Editing a nanobody against a halobacterial response regulator

Target, a response regulator from Halobacteria (possibly a single domain): MTAPETDETILVADDDEEIREVIRFKLQSEASVVTAADGHECWEYLQSHREDPPSVLVLDVMMPRMNGRQVLERVRDDEAFDAMAVVVLTSIGRSDQVVEALETGATDYMNKPFSPDELLARIRRARG

Starting nanobody, with residues numbered sequentially along the chain: QVQLVESGGGSVQAGGSLRLSCAASGQPSRLAGMGWFRQAPGKEREGVAALITVLDITYYADSVKGRFTVSLDNAKNTVYLQMNSLKPEDTALYYCAAARYFRRGRFEPERYKYWGQGTQVTVSA

Computed backbone of the complex, before any changes:
């Protein structure tokens, strides 16, 4: 069974600790924020919470080890996460990566560096 | 609870133009994938045009390229299909479809979660 409708979790996967903390600080008043430092941690969290997945995944597609593109593909191949929105983070000048992410199933995107206020607005639109 | 309502269908002579509208309601979130499909009597539903709303990226079936244009009005949550140089073979029931996210296979009906009731387009010779 799913968690109560008002109990939302946002998962933030980014290998940059400063970015994870900026996002956590901005979002903590609206949701439970869980962070992952790489794609492996991100995927393990998702697999252990299939019955209560995050409402939004903020996913850095530029992570160097298990990159965010691979995470996105796995997420969209798994029905447990069909309702989960995915907002990808990418670098300016990587328009081919943005298009690829959107074609793979990202809900929206945001370039780094980003305004925390703008990211929150995108998360709200993606979450509904 | 997402609802899609098509409008703008009708009858025209070959060479004419029509503009279809698809108004989305009943949801607060953006629908990242939108598409237009059509079905002629006795035929399978086929994709005509598709749109990734975030970057206004558009795709068209070969049979309509250069004649049809899809566009989005974000303020009205409305997707349009401008159909120019219409041919009798464009006669069909046209459906708007939407998904919360877009995937490859954008002309496959099973990838879309929400559907309108359809609007008829009839093109006479």
């Amino acid at each position: 069974m799913t968690a109560p409708e008002t109990d939302e979790t946002i998962l933030v996967a980014d290998d940059d600790e400063e970015i994870r903390e900026v996002i956590r600080f901005k979002l903590q008043s609206e949701a439970s924020v869980v962070t992952a430092a790489d794609g492996h941690e991100c995927w393990e969290y998702l697999q252990s919470h299939r019955e209560d997945p995050p409402s939004v995944l903020v996913l850095d597609v530029m992570m160097p080890r298990m990159n965010g593109r691979q995470v996105l593909e796995r997420v969209r191949d798994d029905e447990a996460f069909d309702a989960m929105a995915v907002v990808v983070l990418t670098s300016i000048g990587r328009s081919d990566q943005v298009v690829e992410a959107l074609e793979t199933g990202a809900t929206d995107y945001m370039n780094k560096p980003f305004s925390p206020d703008e990211l929150l607005a995108r998360i709200r639109r993606a979450r509904g | 609870q997402v609802q899609l309502v098509e409008s703008g269908g009708g009858s025209v002579q070959a060479g004419g133009s029509l503009r279809l509208s698809c108004a989305a309601s009943g949801q607060p979130s953006r629908l990242a994938g939108m598409g237009w499909f059509r079905q002629a009597p006795g035929k399978e539903r086929e994709g005509v045009a598709a749109l990734i709303t975030v970057l206004d990226i558009t795709y068209y079936a070969d049979s309509v390229k250069g004649r049809f244009t899809v566009s989005l009005d974000n303020a009205k949550n409305t997707v349009y299909l401008q159909m120019n140089s219409l041919k009798p073979e464009d006669t069909a029931l046209y459906y708007c479809a939407a998904a919360r996210y877009f995937r490859r296979g954008r002309f496959e009906p099973e990838r879309y979660k929400y559907w309108g009731q359809g609007t008829q387009v009839t093109v006479s010779a």

All structures and outcomes here were computed by comparing predicted complexes, and none was measured.

1. Y59N/F102I changed the binder's Tyr59 in CDR2, which hydrogen-bonded to target Glu103, and Phe102 in CDR3, whose backbone bonded to that of target Gly105. The pair was predicted to be tolerated, and the starting design remained the incumbent, the best so far. Asn59 made no lasting contact and Ile102 only grazed the target, but new packing by binder Ile57 against target Leu102 and Glu103 may have compensated.

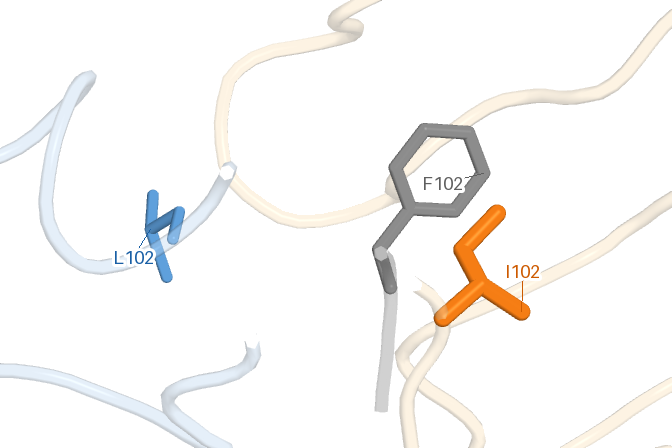
F102I near target Leu102, with the old side chain gray, the new one orange and target residues blue. Here and below, any dashes link polar atoms that lie close in one sampled model; some don't hold up in repeat predictions, and the text doesn't count them.

2. Y101W/R103K altered CDR3, where Tyr101 lay against target Arg76 and Gly105 and hydrogen-bonded to Asp82, while Arg103 touched target Arg76 and formed a salt bridge with Asp77. Predicted affinity was essentially unchanged, so the incumbent stayed. Trp101 covered the same patch and Lys103 kept the bridge, suggesting that an aromatic ring and a positive charge preserved the useful chemistry.

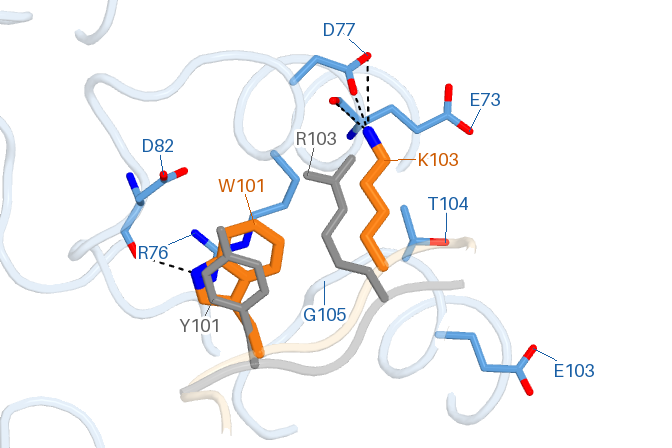
Y101W/R103K with target Arg76, Asp77, Asp82 and Gly105.

3. R103W replaced that same arginine, the partner of target Arg76 and Asp77, on its own. The variant was a far poorer predicted binder and was dropped. It had no reliable placement on the target. A rigid, neutral indole cannot form the salt bridge and probably fitted badly where a flexible chain had lain.

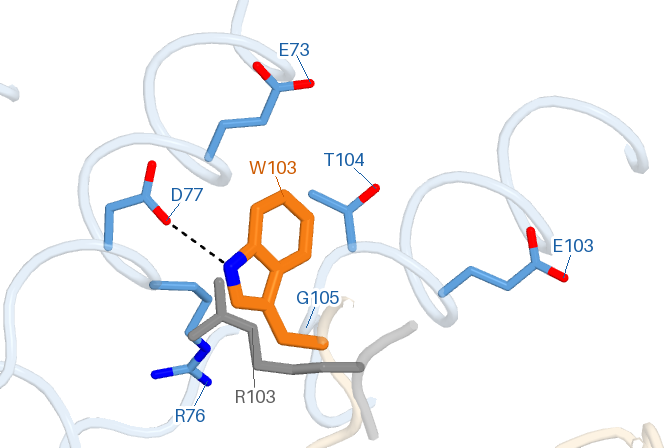
R103W beside target Arg76 and Asp77.

4. R30I changed a CDR1 arginine that sat close to the like charge of target Arg125. Predicted affinity was higher, and this variant became the incumbent. Ile30 lightly brushed the target's C-terminal residues, Arg125 to Gly128, while binder Arg106 lost its salt bridge to target Glu103. Relief of repulsion probably contributed, with a nonpolar side chain suiting the spot.

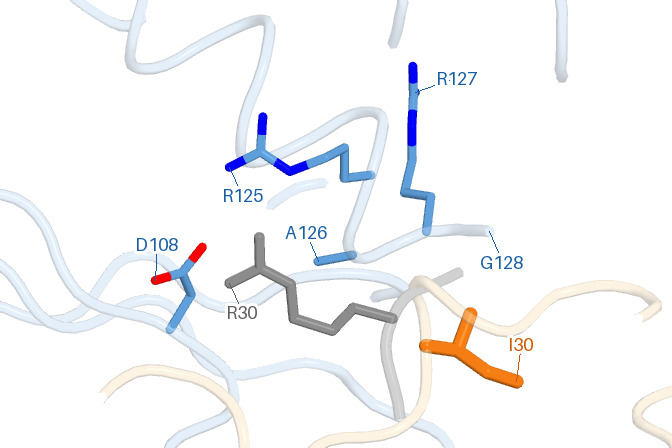
R30I near target Arg125, Ala126, Arg127 and Gly128.

5. Y59F removed the hydroxyl from binder Tyr59, the hydrogen-bond partner of target Glu103. This was predicted to be severely damaging and was not kept. Phe59 still rested against Glu103, plausibly leaving the carboxylate covered by a ring that offered it no hydrogen bond. The smaller asparagine of variant 1 may have avoided that cost.

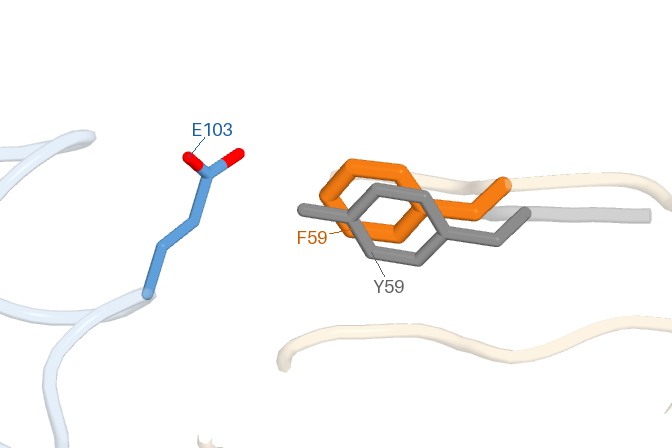
Y59F beside target Glu103.

6. L55R/R103Y/R104H changed Leu55 in CDR2, which leaned on target Leu102 and Tyr109; Arg103, then bonded to the backbone of target Arg76; and Arg104 in CDR3, which skimmed target Glu103. Predicted affinity was lower, and the incumbent stood. Arg55 kept the same neighbours, Tyr103 hydrogen-bonded to target Asp77, and His104 remained marginal. Binder Ile52 and Val54 lost some packing. A charge on a hydrophobic patch may have hurt, but no edit was isolated.

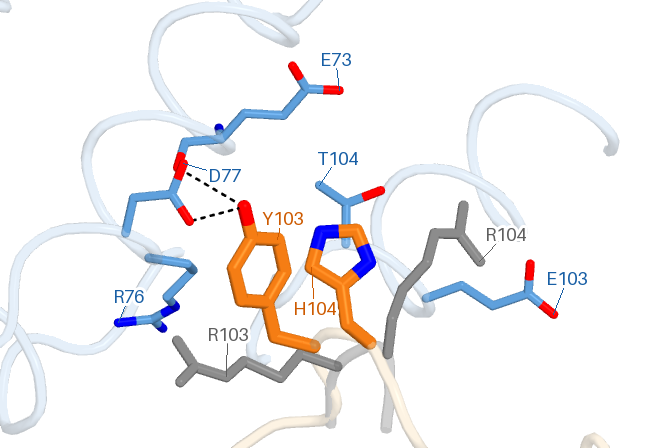
R103Y/R104H with target Arg76, Asp77, Glu103 and Thr104.

7. S29F/I52M/R104L spanned all three CDRs. Ser29 had hydrogen-bonded to the backbone of target Arg125, Ile52 had touched target Leu102 and Glu103, and Arg104 had hardly reached Glu103. The result was a better predicted binder and became the incumbent. Phe29 met target Gly128, Met52 stayed on Leu102, and Leu104 settled against Glu103 with a bond between their backbones. Binder Ile30 also gained packing and a backbone bond with target Arg125. Closer fit at both sites may explain the gain, which belongs to the edits jointly.

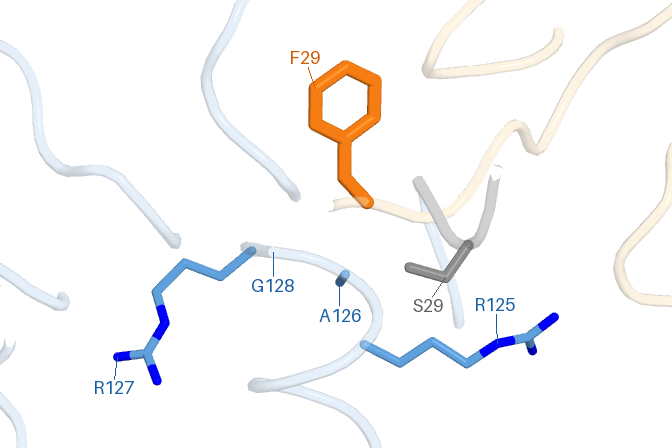
S29F near target Arg125 and Gly128, with the old binder laid onto the new pose.

8. Y59N/F102V changed Tyr59, still bonded to target Glu103, and Phe102, which now lay on Glu103 while keeping its backbone bond to target Gly105. Predicted affinity was much lower, and the edits were discarded. No dependable pose emerged. Both edits shrank side chains around Glu103, but the similar variant 1 had been tolerated, so either valine or the changed background may have mattered.

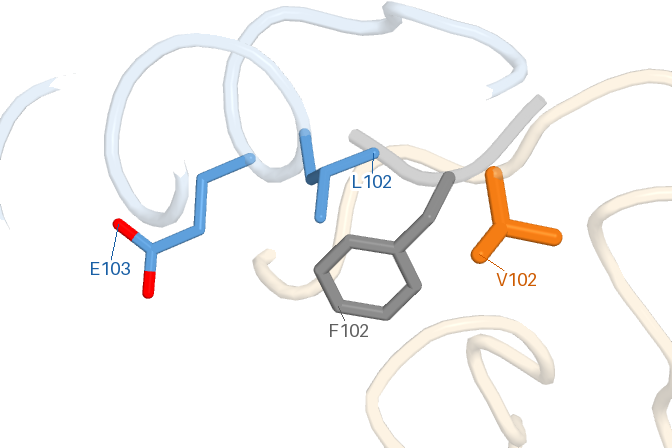
F102V near target Leu102 and Glu103.

9. Y59L/Y101S/L104N replaced Tyr59 and Leu104, both in contact with target Glu103, and Tyr101, which touched target Arg76, Asp82 and Gly105. The combination was predicted to be highly damaging and was set aside. Its position on the target was uncertain. Serine lacks the broad ring that tyrosine and tryptophan share, though the other edits could equally have been responsible.

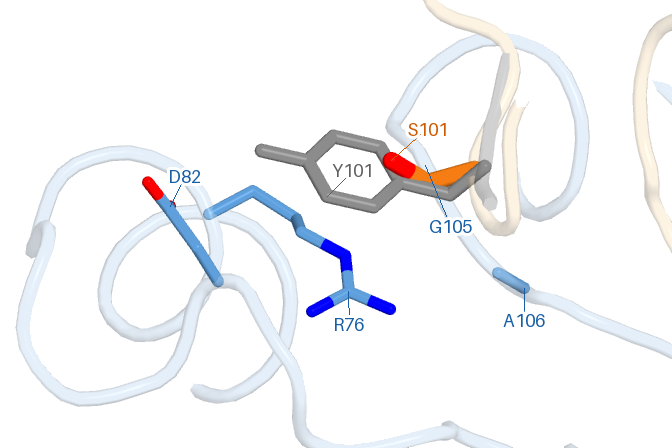
Y101S with target Arg76, Asp82 and Gly105.

10. V54R changed a CDR2 valine nestled against target Leu102 and Tyr109. The incumbent stayed, as this was a much poorer predicted binder. Arg54 formed a salt bridge with target Asp108 and a hydrogen bond to the Thr107 backbone, but left Tyr109 and approached the positive Arg125. Binder Ile30 also lost its backbone bond to Arg125. Repulsion and disturbed packing apparently outweighed the new polar contacts.

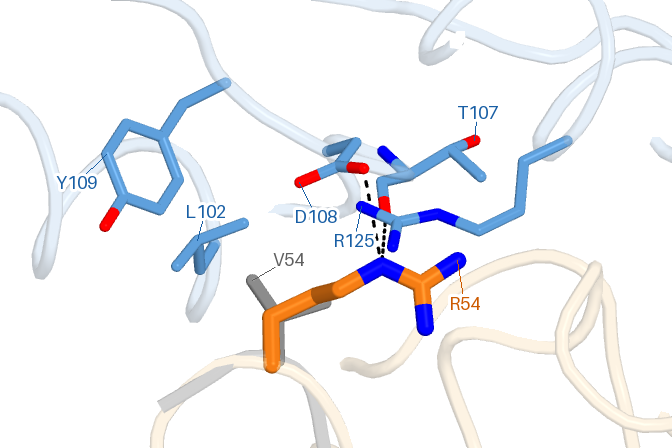
V54R among target Leu102, Thr107, Asp108, Tyr109 and Arg125.

11. P28N replaced a CDR1 proline resting on target Gly128. Predicted affinity was about the same, and the edit was not adopted. Asn28 made the same contact, suggesting that this spot did not depend on the proline ring.

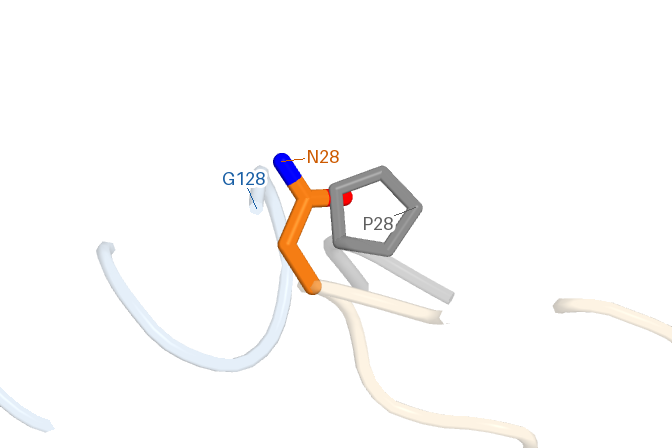
P28N beside target Gly128.

12. I57P changed the CDR2 isoleucine that contacted target Val99. It was predicted to be very damaging and was left behind. The complex could not be modelled with confidence. Proline restricts the backbone and lacks an amide hydrogen, so it may have distorted the strand that supports the neighbouring CDR2 contacts.

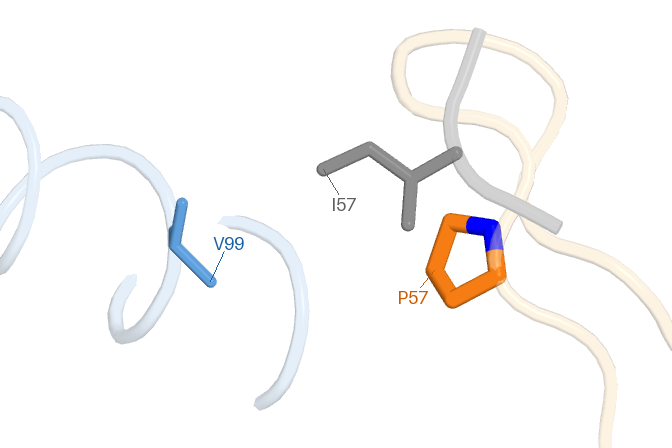
I57P near target Val99.

13. I30E/F102I changed Ile30, which lay on target Arg125 and Ala126, and Phe102, which contacted target Glu103 and Gly105. Predicted affinity was far lower, leaving the incumbent in place. There was no trustworthy pose. Glutamate might seem a match for Arg125, but it may have sacrificed nonpolar packing and approached target Asp108. F102I, tolerated only in another combination and background, could also have contributed.

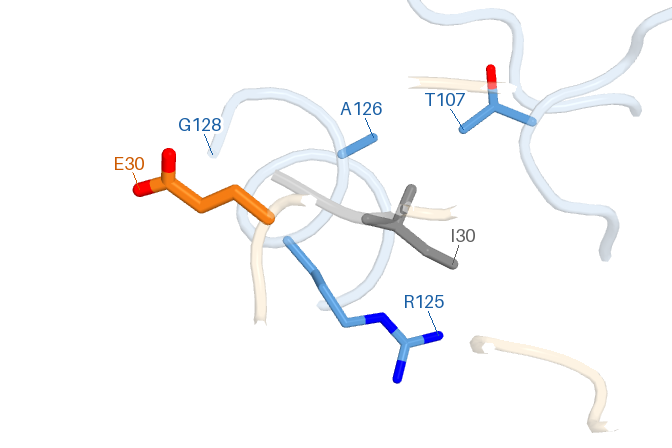
I30E near target Thr107, Arg125, Ala126 and Gly128.

14. Y59V/R100Y replaced Tyr59, the partner of target Glu103, and Arg100 in CDR3, which hydrogen-bonded to the backbone of target Ala126. This variant was a far poorer predicted binder and was rejected. It found no convincing placement. Valine cannot donate a side-chain hydrogen bond, and tyrosine may not reach the backbone as arginine did, but the effects cannot be separated.

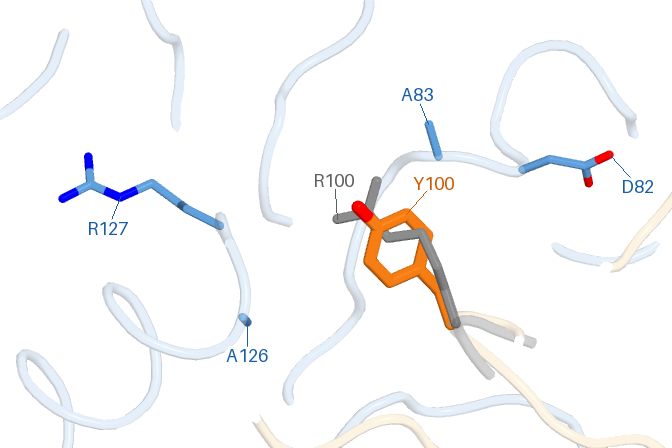
R100Y near target Asp82, Ala83, Ala126 and Arg127.

15. M52F/F102L/R103Y changed Met52, on target Leu102; Phe102, on target Glu103 and Gly105; and Arg103, which touched target Arg76 and Thr104 and paired with Asp77. The set was predicted to be strongly damaging and was not retained. With no reliable pose, the cause remained open, although every variant with an aromatic residue at binder position 103 had fared worse than its incumbent.

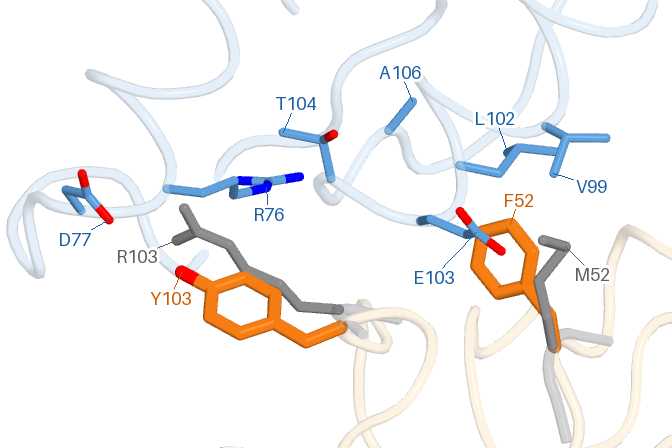
M52F/R103Y near target Arg76, Asp77 and Leu102, with the variant laid onto the earlier design's pose.

16. P28N/R106S changed Pro28, on target Gly128, and Arg106 in CDR3, which by then had no persistent target contact. Predicted affinity was higher, and the variant became the incumbent. Asn28 still touched Gly128, and Ser106 stayed clear of the target. Since P28N alone had been neutral, the gain points to R106S or the combination, but the contacts do not explain it.

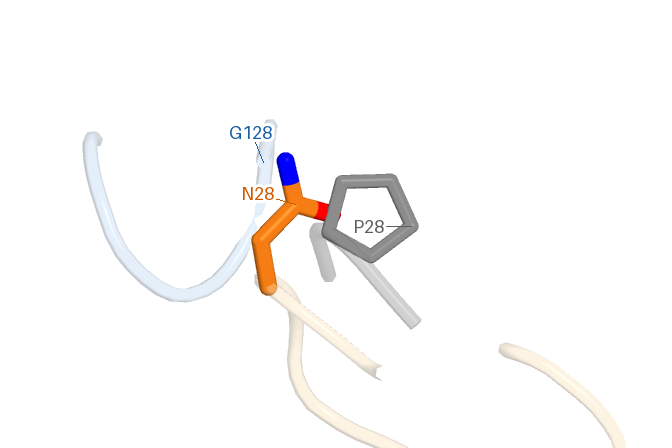
P28N beside target Gly128.

The best design overall was variant 16, carrying P28N/S29F/R30I/I52M/R104L/R106S. It had a confidently modelled interface and was a far better predicted binder than the starting nanobody.

Final sequence: QVQLVESGGGSVQAGGSLRLSCAASGQNFILAGMGWFRQAPGKEREGVAALMTVLDITYYADSVKGRFTVSLDNAKNTVYLQMNSLKPEDTALYYCAAARYFRLGSFEPERYKYWGQGTQVTVSA

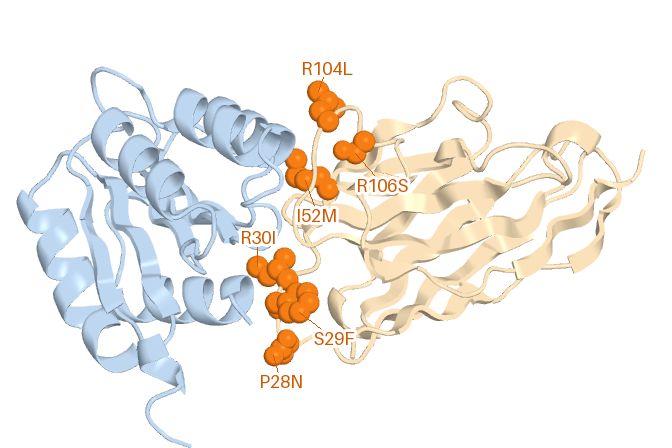
The whole final complex, with the target pale blue, the binder pale orange and side chains that differ from the start as orange spheres.

For this target, the predictions favor nonpolar side chains at binder positions 52, 54 and 55, covering target Val99, Leu102 and Tyr109. They favor isoleucine at binder position 30, against target Arg125 and Ala126, with Phe29 and Arg100 also engaging the target's C-terminal end. Around the helical Glu103 and the following loop at Gly105, they favor binder Tyr59 with its hydroxyl, together with Phe102 and Leu104, which combine packing with backbone hydrogen bonds. Binder position 101 suits an aromatic ring over target Arg76 and Asp82, and position 103 a flexible positive side chain facing target Asp77.

The predictions argue against positive charge near target Arg125, even when it gains a salt bridge, and against proline at binder position 57, phenylalanine at 59 and aromatic residues at 103. Shrinking Tyr59 or Phe102 also looks risky, although that evidence comes from combined edits and one early combination was tolerated.